Mutating a nanobody against a DUF2116 family Zn-ribbon protein

The target is a DUF2116 family Zn-ribbon domain-containing protein from a Bacteroidales bacterium.

Target sequence: MYKPINPEHQNSHCLECGEPIYGRADKKFCNSGCRNSFHAHLRSEGRQKKHITLNLLAANYGILENLLRIQKTSCPMDSLLDMGFRPEYVTHTAEKRGRHTEYRCFDIAYYISAAKIFNLHRV

Starting nanobody, numbered sequentially along the chain: DVQLQESGGGSVQAGGSLTLSCTASGLLLFLIGMGWYRQAPGKERELIATINYVGVTKYKDSVQGRFIITRDNTGDNTKSTVTLQMNRLKPEDTAVYYCNTRDAITGEETWGQGTRVTVSS

Computed backbone of the complex, before any changes:
């Protein structure tokens, strides 16, 4: 019985160390050590990507929370960006009547116009 | 109003390192961008590094890779400490270094008293 060659996984070199592989056509690693190291690197990269996004959300939240603490419910967008706000990072969006999108960073909600954020409040 | 206290500076031979520190005290420091300017004798004051509340930095090309700016904020937004680590110093880095703050909403600025850095060849 033939082992089918999977073109998506066919390669002649170890995915971790780059050395030639001998054996089955579907073999991707020299040994279990290289396989384990490769998957450890993938797990580490995944944790780093998640950590980066969570930090950006936390930074946004801190800025919004501080604005609420001083009772500002609106802020010019240029000023907000200067504080380090990243408007592309949100936890929720919701369509509201009147064609406005409500944005949310955890328990703080707001709206965006071209010049500012506004109606900043806790939900 | 923001109050600034600077420390560090002094004389060092070319290739050496120095650390400058600036502590801003006041209210609402999350609104405040911070940075360092320098002024060599007979020259205009120039911006060399900035850092905003969340830690995003910008550097003048001539110091990029040699200088590192960092910022530590208290949780109540009443103090921020900015540190400028200056590495591989050159004689052309000789200047008075000024800590600066800028309010993100009003544009109002506050300046430190200045800290002399001398780099001898």
């Amino acid at each position: 019985m033939y082992k089918p060659i999977n073109p998506e996984h066919q390669n002649s070199h170890c995915l971790e160390c780059g050395e030639p592989i001998y054996g089955r056509a579907d073999k991707k690693f020299c040994n279990s050590g290289c396989r384990n190291s490769f998957h450890a690197h993938l797990r580490s990269e995944g944790r780093q990507k998640k950590h980066i996004t969570l930090n950006l959300l936390a930074a946004n939240y801190g800025i919004l929370e501080n604005l609420l603490r001083i009772q500002k419910t609106s802020c010019p967008m240029d000023s907000l960006l200067d504080m380090g706000f990243r408007p592309e990072y949100v936890t929720h969006t919701a369509e509201k009547r009147g064609r406005h999108t409500e944005y949310r960073c955890f328990d703080i909600a707001y709206y965006i116009s071209a010049a500012k954020i506004f109606n900043l409040h806790r939900v | 109003d923001v109050q600034l206290q600077e420390s560090g500076g002094g004389s060092v031979q070319a290739g050496g390192s120095l650390t400058l520190s600036c502590t801003a005290s006041g209210l609402l420091l999350f609104l405040i961008g911070m940075g360092w300017y320098r002024q060599a004798p007979g020259k205009e004051r120039e911006l060399i590094a900035t850092i905003n509340y969340v830690g995003v930095t910008k550097y003048k090309d001539s110091v990029q890779g040699r200088f590192i700016i960092t910022r530590d904020n208290t949780g109540d937004n009443t103090k921020s400490t900015v540190t400028l680590q200056m590495n591989r110093l050159k004689p052309e880095d000789t200047a008075v270094y000024y800590c600066n703050t800028r309010d993100a909403i009003t544009g109002e600025e506050t300046w430190g008293q200045g800290t002399r850095v001398t780099v001898s060849s």

All structures and binding effects described here are computed, not measured.

The first step is A104P in CDR3. The binder's Ala104 rests against target Met83 and forms a backbone hydrogen bond with target Ser79. The A104P variant is predicted to bind far more weakly than the starting design, which remains the baseline. It has no reliable bound position. Proline lacks an amide hydrogen and restricts the backbone, either of which could disrupt the bond to Ser79.

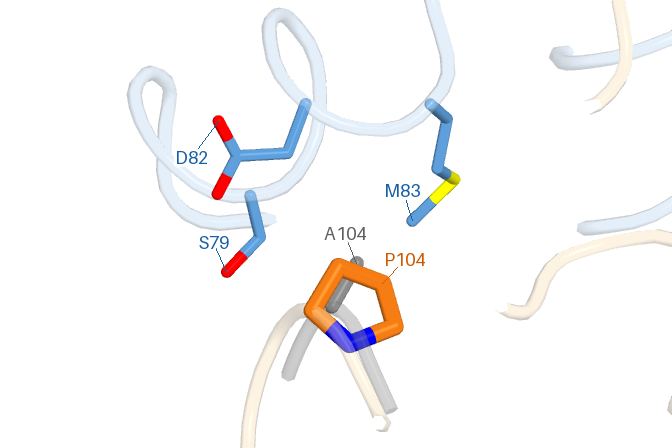
A104P placed on the baseline's pose near target Ser79, Asp82 and Met83, with the old side chain gray, the new one orange and target residues blue. These views use one predicted model apiece and draw its polar contacts as dashes; the discussion ignores those that don't recur across predictions.

The next step pairs F30T with I105L. In CDR1, Phe30 lies against target Asn66, Leu67, Ile70 and Met83, while Ile105 in CDR3 touches target Lys72 and Met83. With these mutations, the binder is expected to bind much less tightly, and both are dropped. The complex cannot be modelled with confidence. Threonine is probably too small to replace the ring, although leucine's different branching may also contribute.

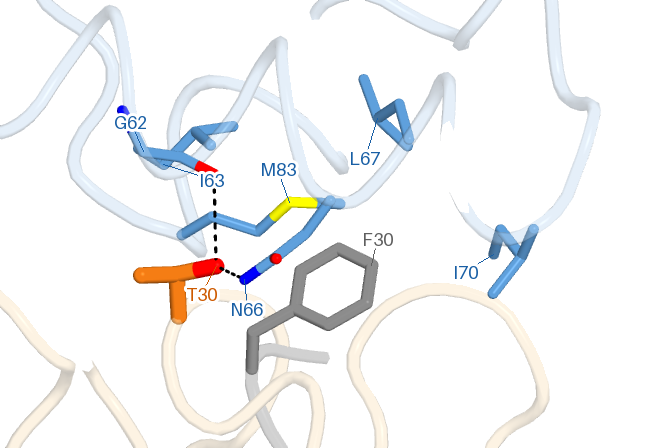
F30T beside target Asn66, Leu67, Ile70 and Met83.

L31Q and N52S change two binder residues, in CDR1 and CDR2 respectively, that both touch target Met83. It would seem that the pair leaves predicted affinity far lower, so the baseline stands. No dependable binding geometry emerges. A polar glutamine and a shorter serine may cover the methionine poorly, but their effects cannot be separated.

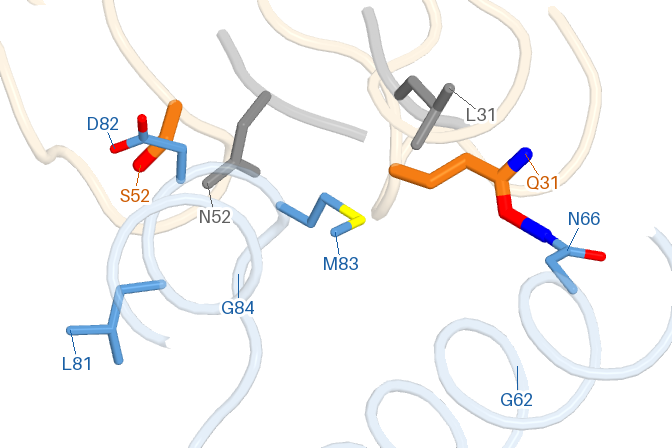
L31Q and N52S near target Asp82, Met83 and Gly84.

Y53I replaces a CDR2 tyrosine that hydrogen-bonds to target Asn66. Computed against the baseline, the outcome is strongly negative for binding, and Tyr53 stays. The variant's placement is uncertain. Isoleucine has neither a hydroxyl nor a flat ring, and either loss could matter.

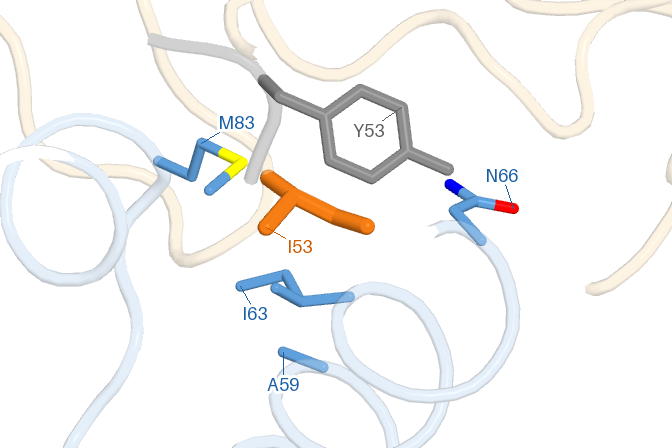
Y53I near target Ala59, Ile63, Asn66 and Met83.

L31K changes only the binder's Leu31, a nonpolar partner of target Met83. The L31K variant is predicted to show weaker binding than the baseline and is set aside. Its contacts cannot be assigned reliably, but a charged, flexible lysine is probably a poorer match for methionine than leucine is.

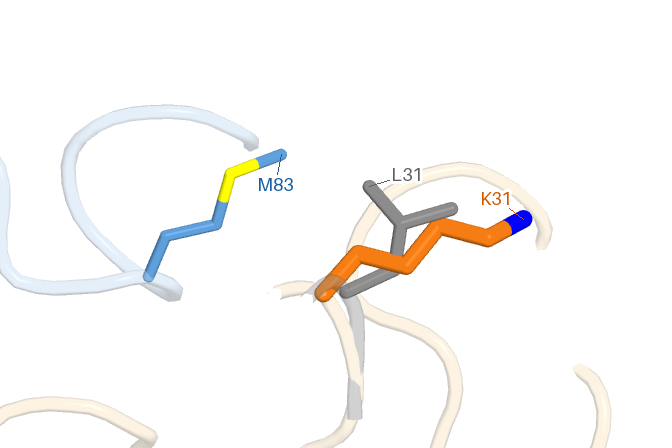
L31K next to target Met83.

Y53H puts a different aromatic residue in place of the tyrosine that bonds to target Asn66. With Y53H, the binder is expected to bind far less tightly, and the baseline is unchanged. Again the docking is unresolved. Histidine can form hydrogen bonds but is shorter, which suggests that tyrosine's size and reach matter.

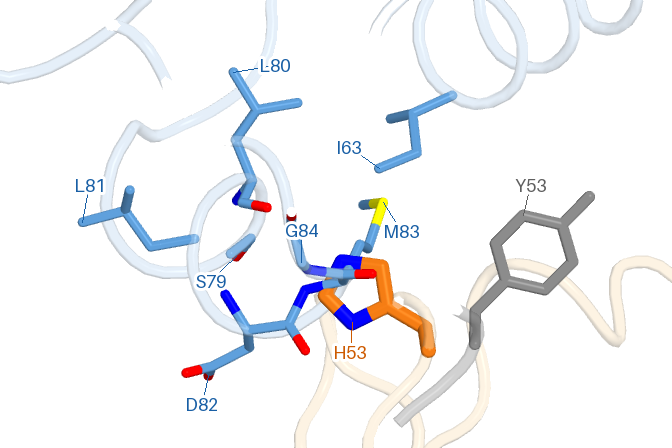
Y53H placed on the baseline's pose near target Ile63, Asp82 and Met83.

N52Y and A104V enlarge two binder residues. Asn52 and Ala104 both touch target Met83, and Ala104 also bonds to target Ser79 through its backbone. It would seem that the combination leaves predicted affinity much lower, and neither mutation is kept. No convincing complex forms in the model. Crowding around Met83 is plausible, from either side chain or both.

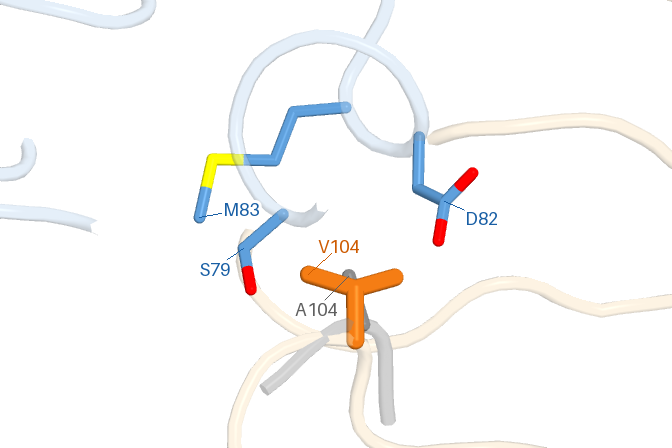
A104V beside target Ser79, Asp82 and Met83.

V56T alters a CDR2 valine that has no lasting contact with the target. Computed against the baseline, the outcome is positive for binding, and the variant becomes the new baseline. Thr56, similar in shape but more polar, makes no lasting contact either, so the contacts do not explain the gain.

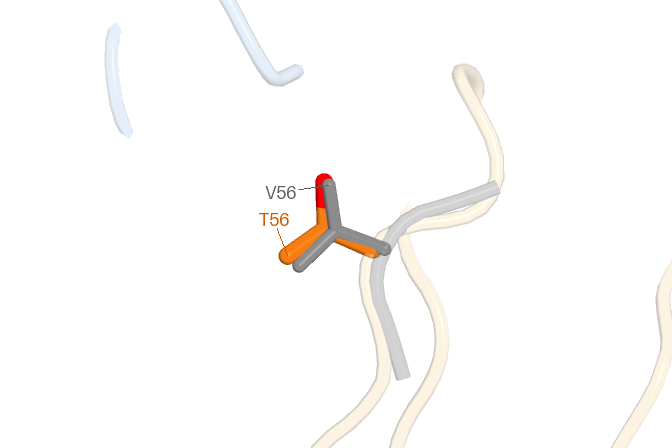
V56T, with no target residue close enough to be drawn.

L28E introduces a negative charge into CDR1, where Leu28 leans on target Ile70. The L28E variant is predicted to show stronger binding than the baseline, and it is carried forward along with V56T. Glu28 still touches Ile70 and adds a salt bridge to target Arg69. The likely advantage is that glutamate's methylene groups preserve the nonpolar contact while its carboxylate reaches a complementary charge.

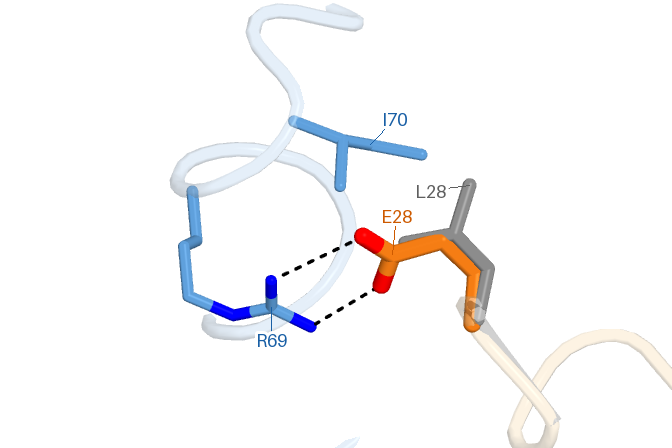
L28E beside target Arg69 and Ile70.

L31V shortens the binder's leucine that lies against target Met83. With L31V, the binder is expected to bind less tightly, so Leu31 is retained. Val31 still touches Met83, and the contacts alone do not explain the loss. Taken with the lysine result, it suggests that this position needs leucine's length and shape as well as its nonpolar character.

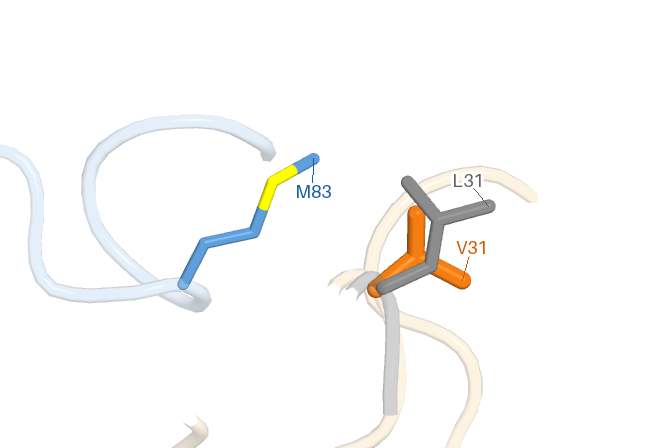
L31V next to target Met83.

I105N places an amide where the binder's Ile105 meets target Lys72 and Met83. It would seem that I105N leaves predicted affinity far lower, and it is discarded. Asn105 hydrogen-bonds to target Ser79 but gives up both of the isoleucine's contacts. Elsewhere in the binder, Ala104 loses touch with Met83, while Tyr53 regains a hydrogen bond to target Asn66 that has lapsed in the baseline. The added bonds apparently cannot compensate for the lost nonpolar packing.

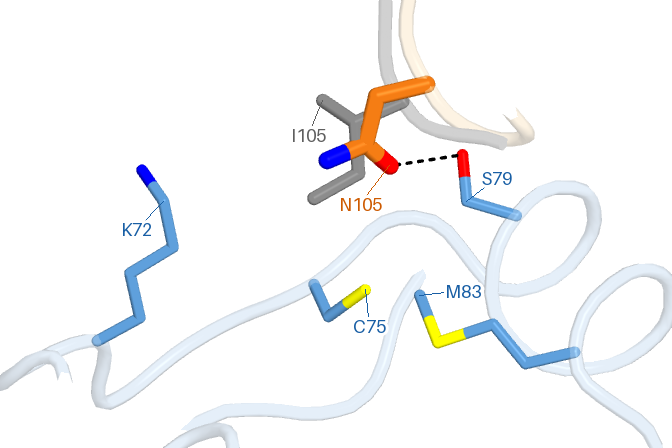
I105N among target Lys72, Cys75, Ser79 and Met83.

E28P and V54I come together. The binder's Glu28 pairs with target Arg69 and touches Ile70, while Val54 in CDR2 sits against target Ala59, Ile63 and Gly84. Computed against the baseline, the outcome is strongly negative for binding, and both are left behind. The bound arrangement is unclear. Proline cannot form the salt bridge and isoleucine may overfill the valine's site, but neither is tested alone.

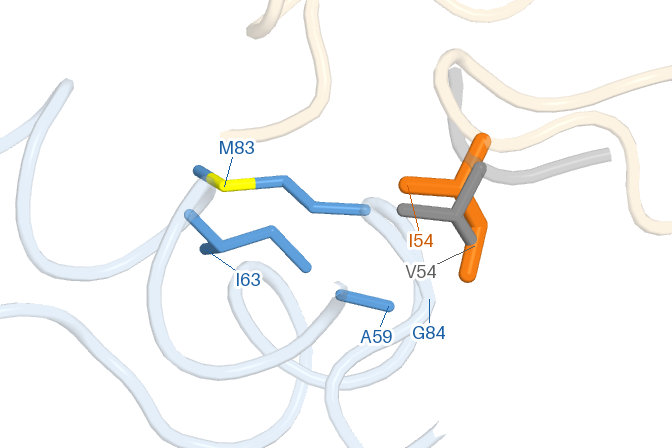
V54I near target Ala59, Ile63, Met83 and Gly84.

The next step combines Y53S with A104V. In this baseline, Tyr53 only grazes target Asn66 and Met83, while Ala104 touches target Ser79 and Met83 and keeps its backbone bond to Ser79. The double variant is predicted to bind much more weakly and is not adopted. It yields no trustworthy complex. Serine has a hydroxyl but lacks tyrosine's reach, and valine may crowd the alanine's site; the loss could come from either.

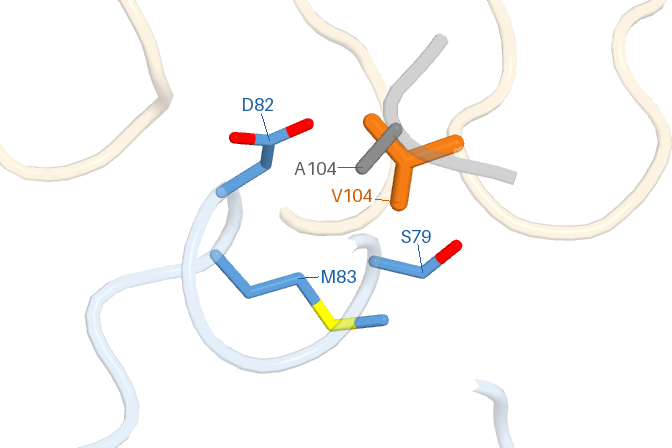
A104V near target Ser79, Asp82 and Met83.

I32L and G33V alter adjacent CDR1 residues, neither of which contacts the target consistently. With this pair, the binder is expected to bind more tightly, and both join the baseline. Leu32 makes no consistent contact, but Val33 now rests against target Asp82. The binder's Tyr53 recovers its hydrogen bond to target Asn66, and Ile105 gains contact with target Cys75, although Ala104 loses Met83. Valine may fill empty space or steady a loop that glycine leaves flexible, but I32L could share the credit.

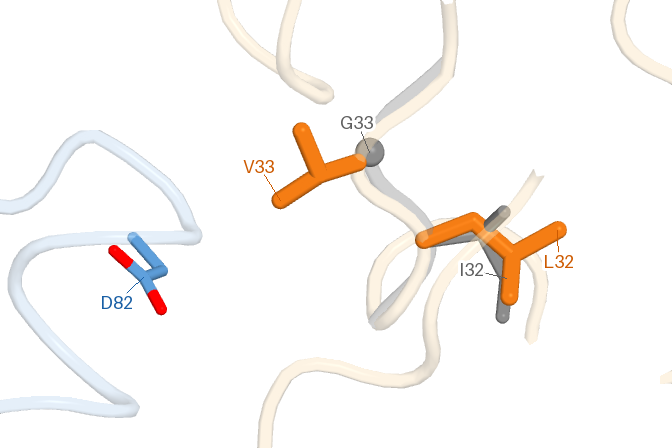
I32L and G33V near target Asp82.

Y53E and I105N replace the binder's tyrosine bonded to target Asn66 and its isoleucine lying against target Lys72, Cys75 and Met83. It would seem that these mutations leave predicted affinity much lower, so the baseline holds. The variant cannot be positioned with any certainty. I105N alone is already predicted to be very costly, so the result says little about glutamate at position 53.

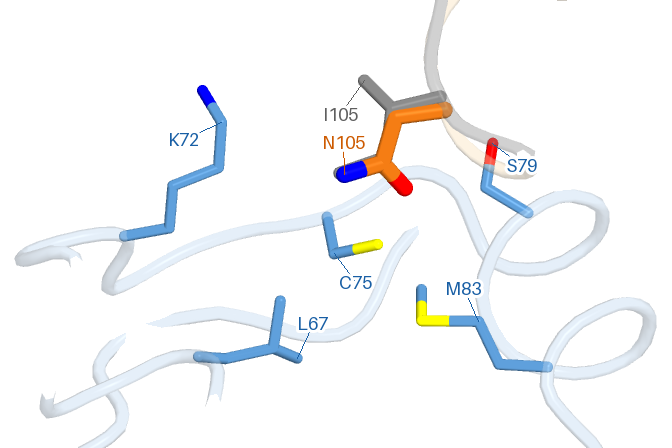
I105N placed on the baseline's pose near target Lys72, Cys75, Ser79 and Met83.

N52S is now paired with I105R. The binder's Asn52 touches target Met83 and, in this baseline, hydrogen-bonds to the backbone of target Asp82; Ile105 contacts target Lys72, Cys75 and Met83. Computed against the baseline, the outcome is strongly negative for binding, and the pair is rejected. Ser52 keeps the Met83 contact but loses the hydrogen bond. Arg105 forfeits the isoleucine's packing and brings a positive charge close to Lys72, and the salt bridge from the binder's Glu28 to target Arg69 disappears. Charge repulsion and lost contacts may both contribute.

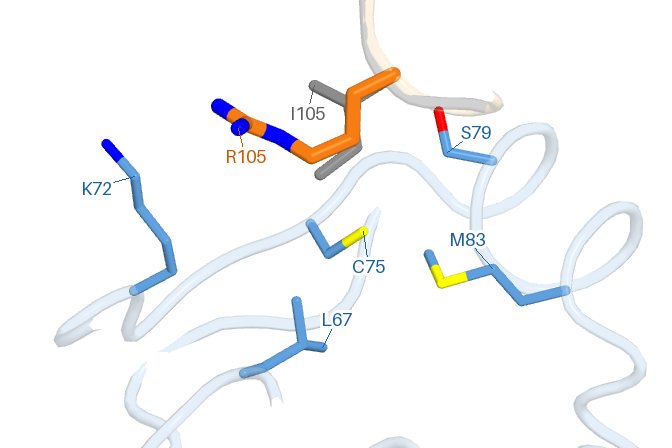
I105R among target Lys72, Cys75, Ser79 and Met83.

F30M and I105Q substitute flexible side chains for the binder's Phe30, which touches target Asn66, Leu67, Ile70 and Met83, and Ile105, which touches target Lys72, Cys75 and Met83. This variant is predicted to bind far more weakly than the baseline, and neither mutation is retained. Its binding mode is undetermined. Methionine lacks the ring's broad face and glutamine is polar, so either could loosen the packing around Met83.

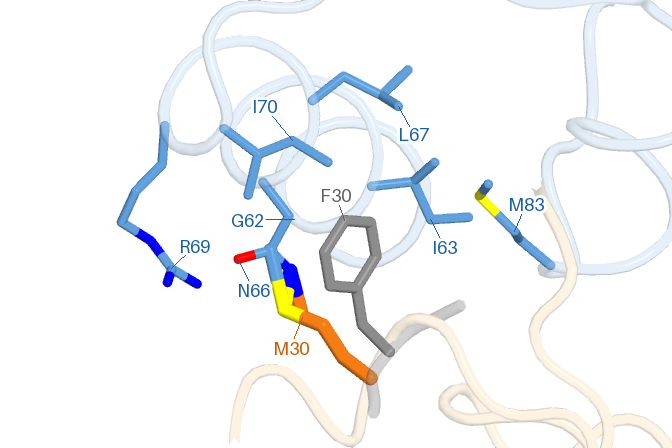
F30M near target Asn66, Leu67, Ile70 and Met83.

The best design overall carries L28E, I32L, G33V and V56T. It is predicted to bind far better than the starting nanobody, and its interface is modelled with confidence.

Final sequence: DVQLQESGGGSVQAGGSLTLSCTASGLELFLLVMGWYRQAPGKERELIATINYVGTTKYKDSVQGRFIITRDNTGDNTKSTVTLQMNRLKPEDTAVYYCNTRDAITGEETWGQGTRVTVSS

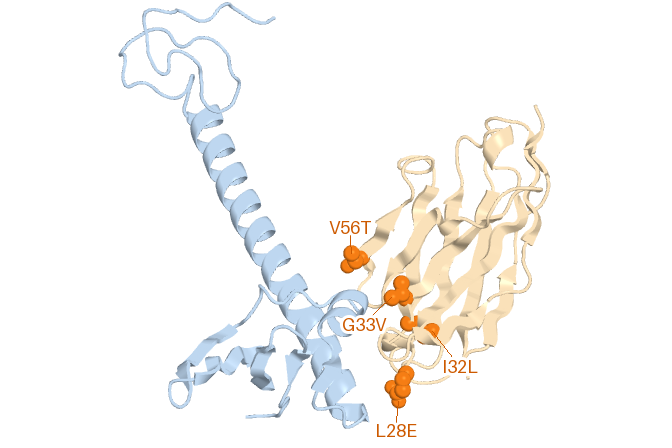
The final complex, with the target pale blue, the binder pale orange and side chains that differ from the start shown as orange spheres.

The predictions favor a binder that covers target Met83 and the nearby helical surface with closely fitting, mostly nonpolar side chains. In the binder, aromatic Phe30 spans target Asn66, Leu67, Ile70 and Met83, Leu31 adds to the cover of Met83, and Ile105 reaches target Lys72, Cys75 and Met83. Compact Val54 meets target Ala59, Ile63 and Gly84, and small Ala104 sits against target Ser79 with a backbone hydrogen bond. The case for Phe30 and Val54 is less direct, since they are changed only in pairs.

Around this core, the predictions favor polar groups with specific partners. The binder's acidic Glu28 pairs with target Arg69, while Tyr53 and framework Asn77 hydrogen-bond to target Asn66. Target Asp82 receives a salt bridge from the binder's Arg102, a hydrogen bond to its backbone from Asn52, and packing from Val33. Leu32 and Thr56 are retained without an evident contact role.

The changes to avoid, on these predictions, are proline at binder position 104, a shorter or charged side chain at 31, a smaller replacement for Tyr53, and a polar residue at 105. Extra bulk at 104 and positive charge near target Lys72 also look unfavorable, though both appear only alongside other mutations.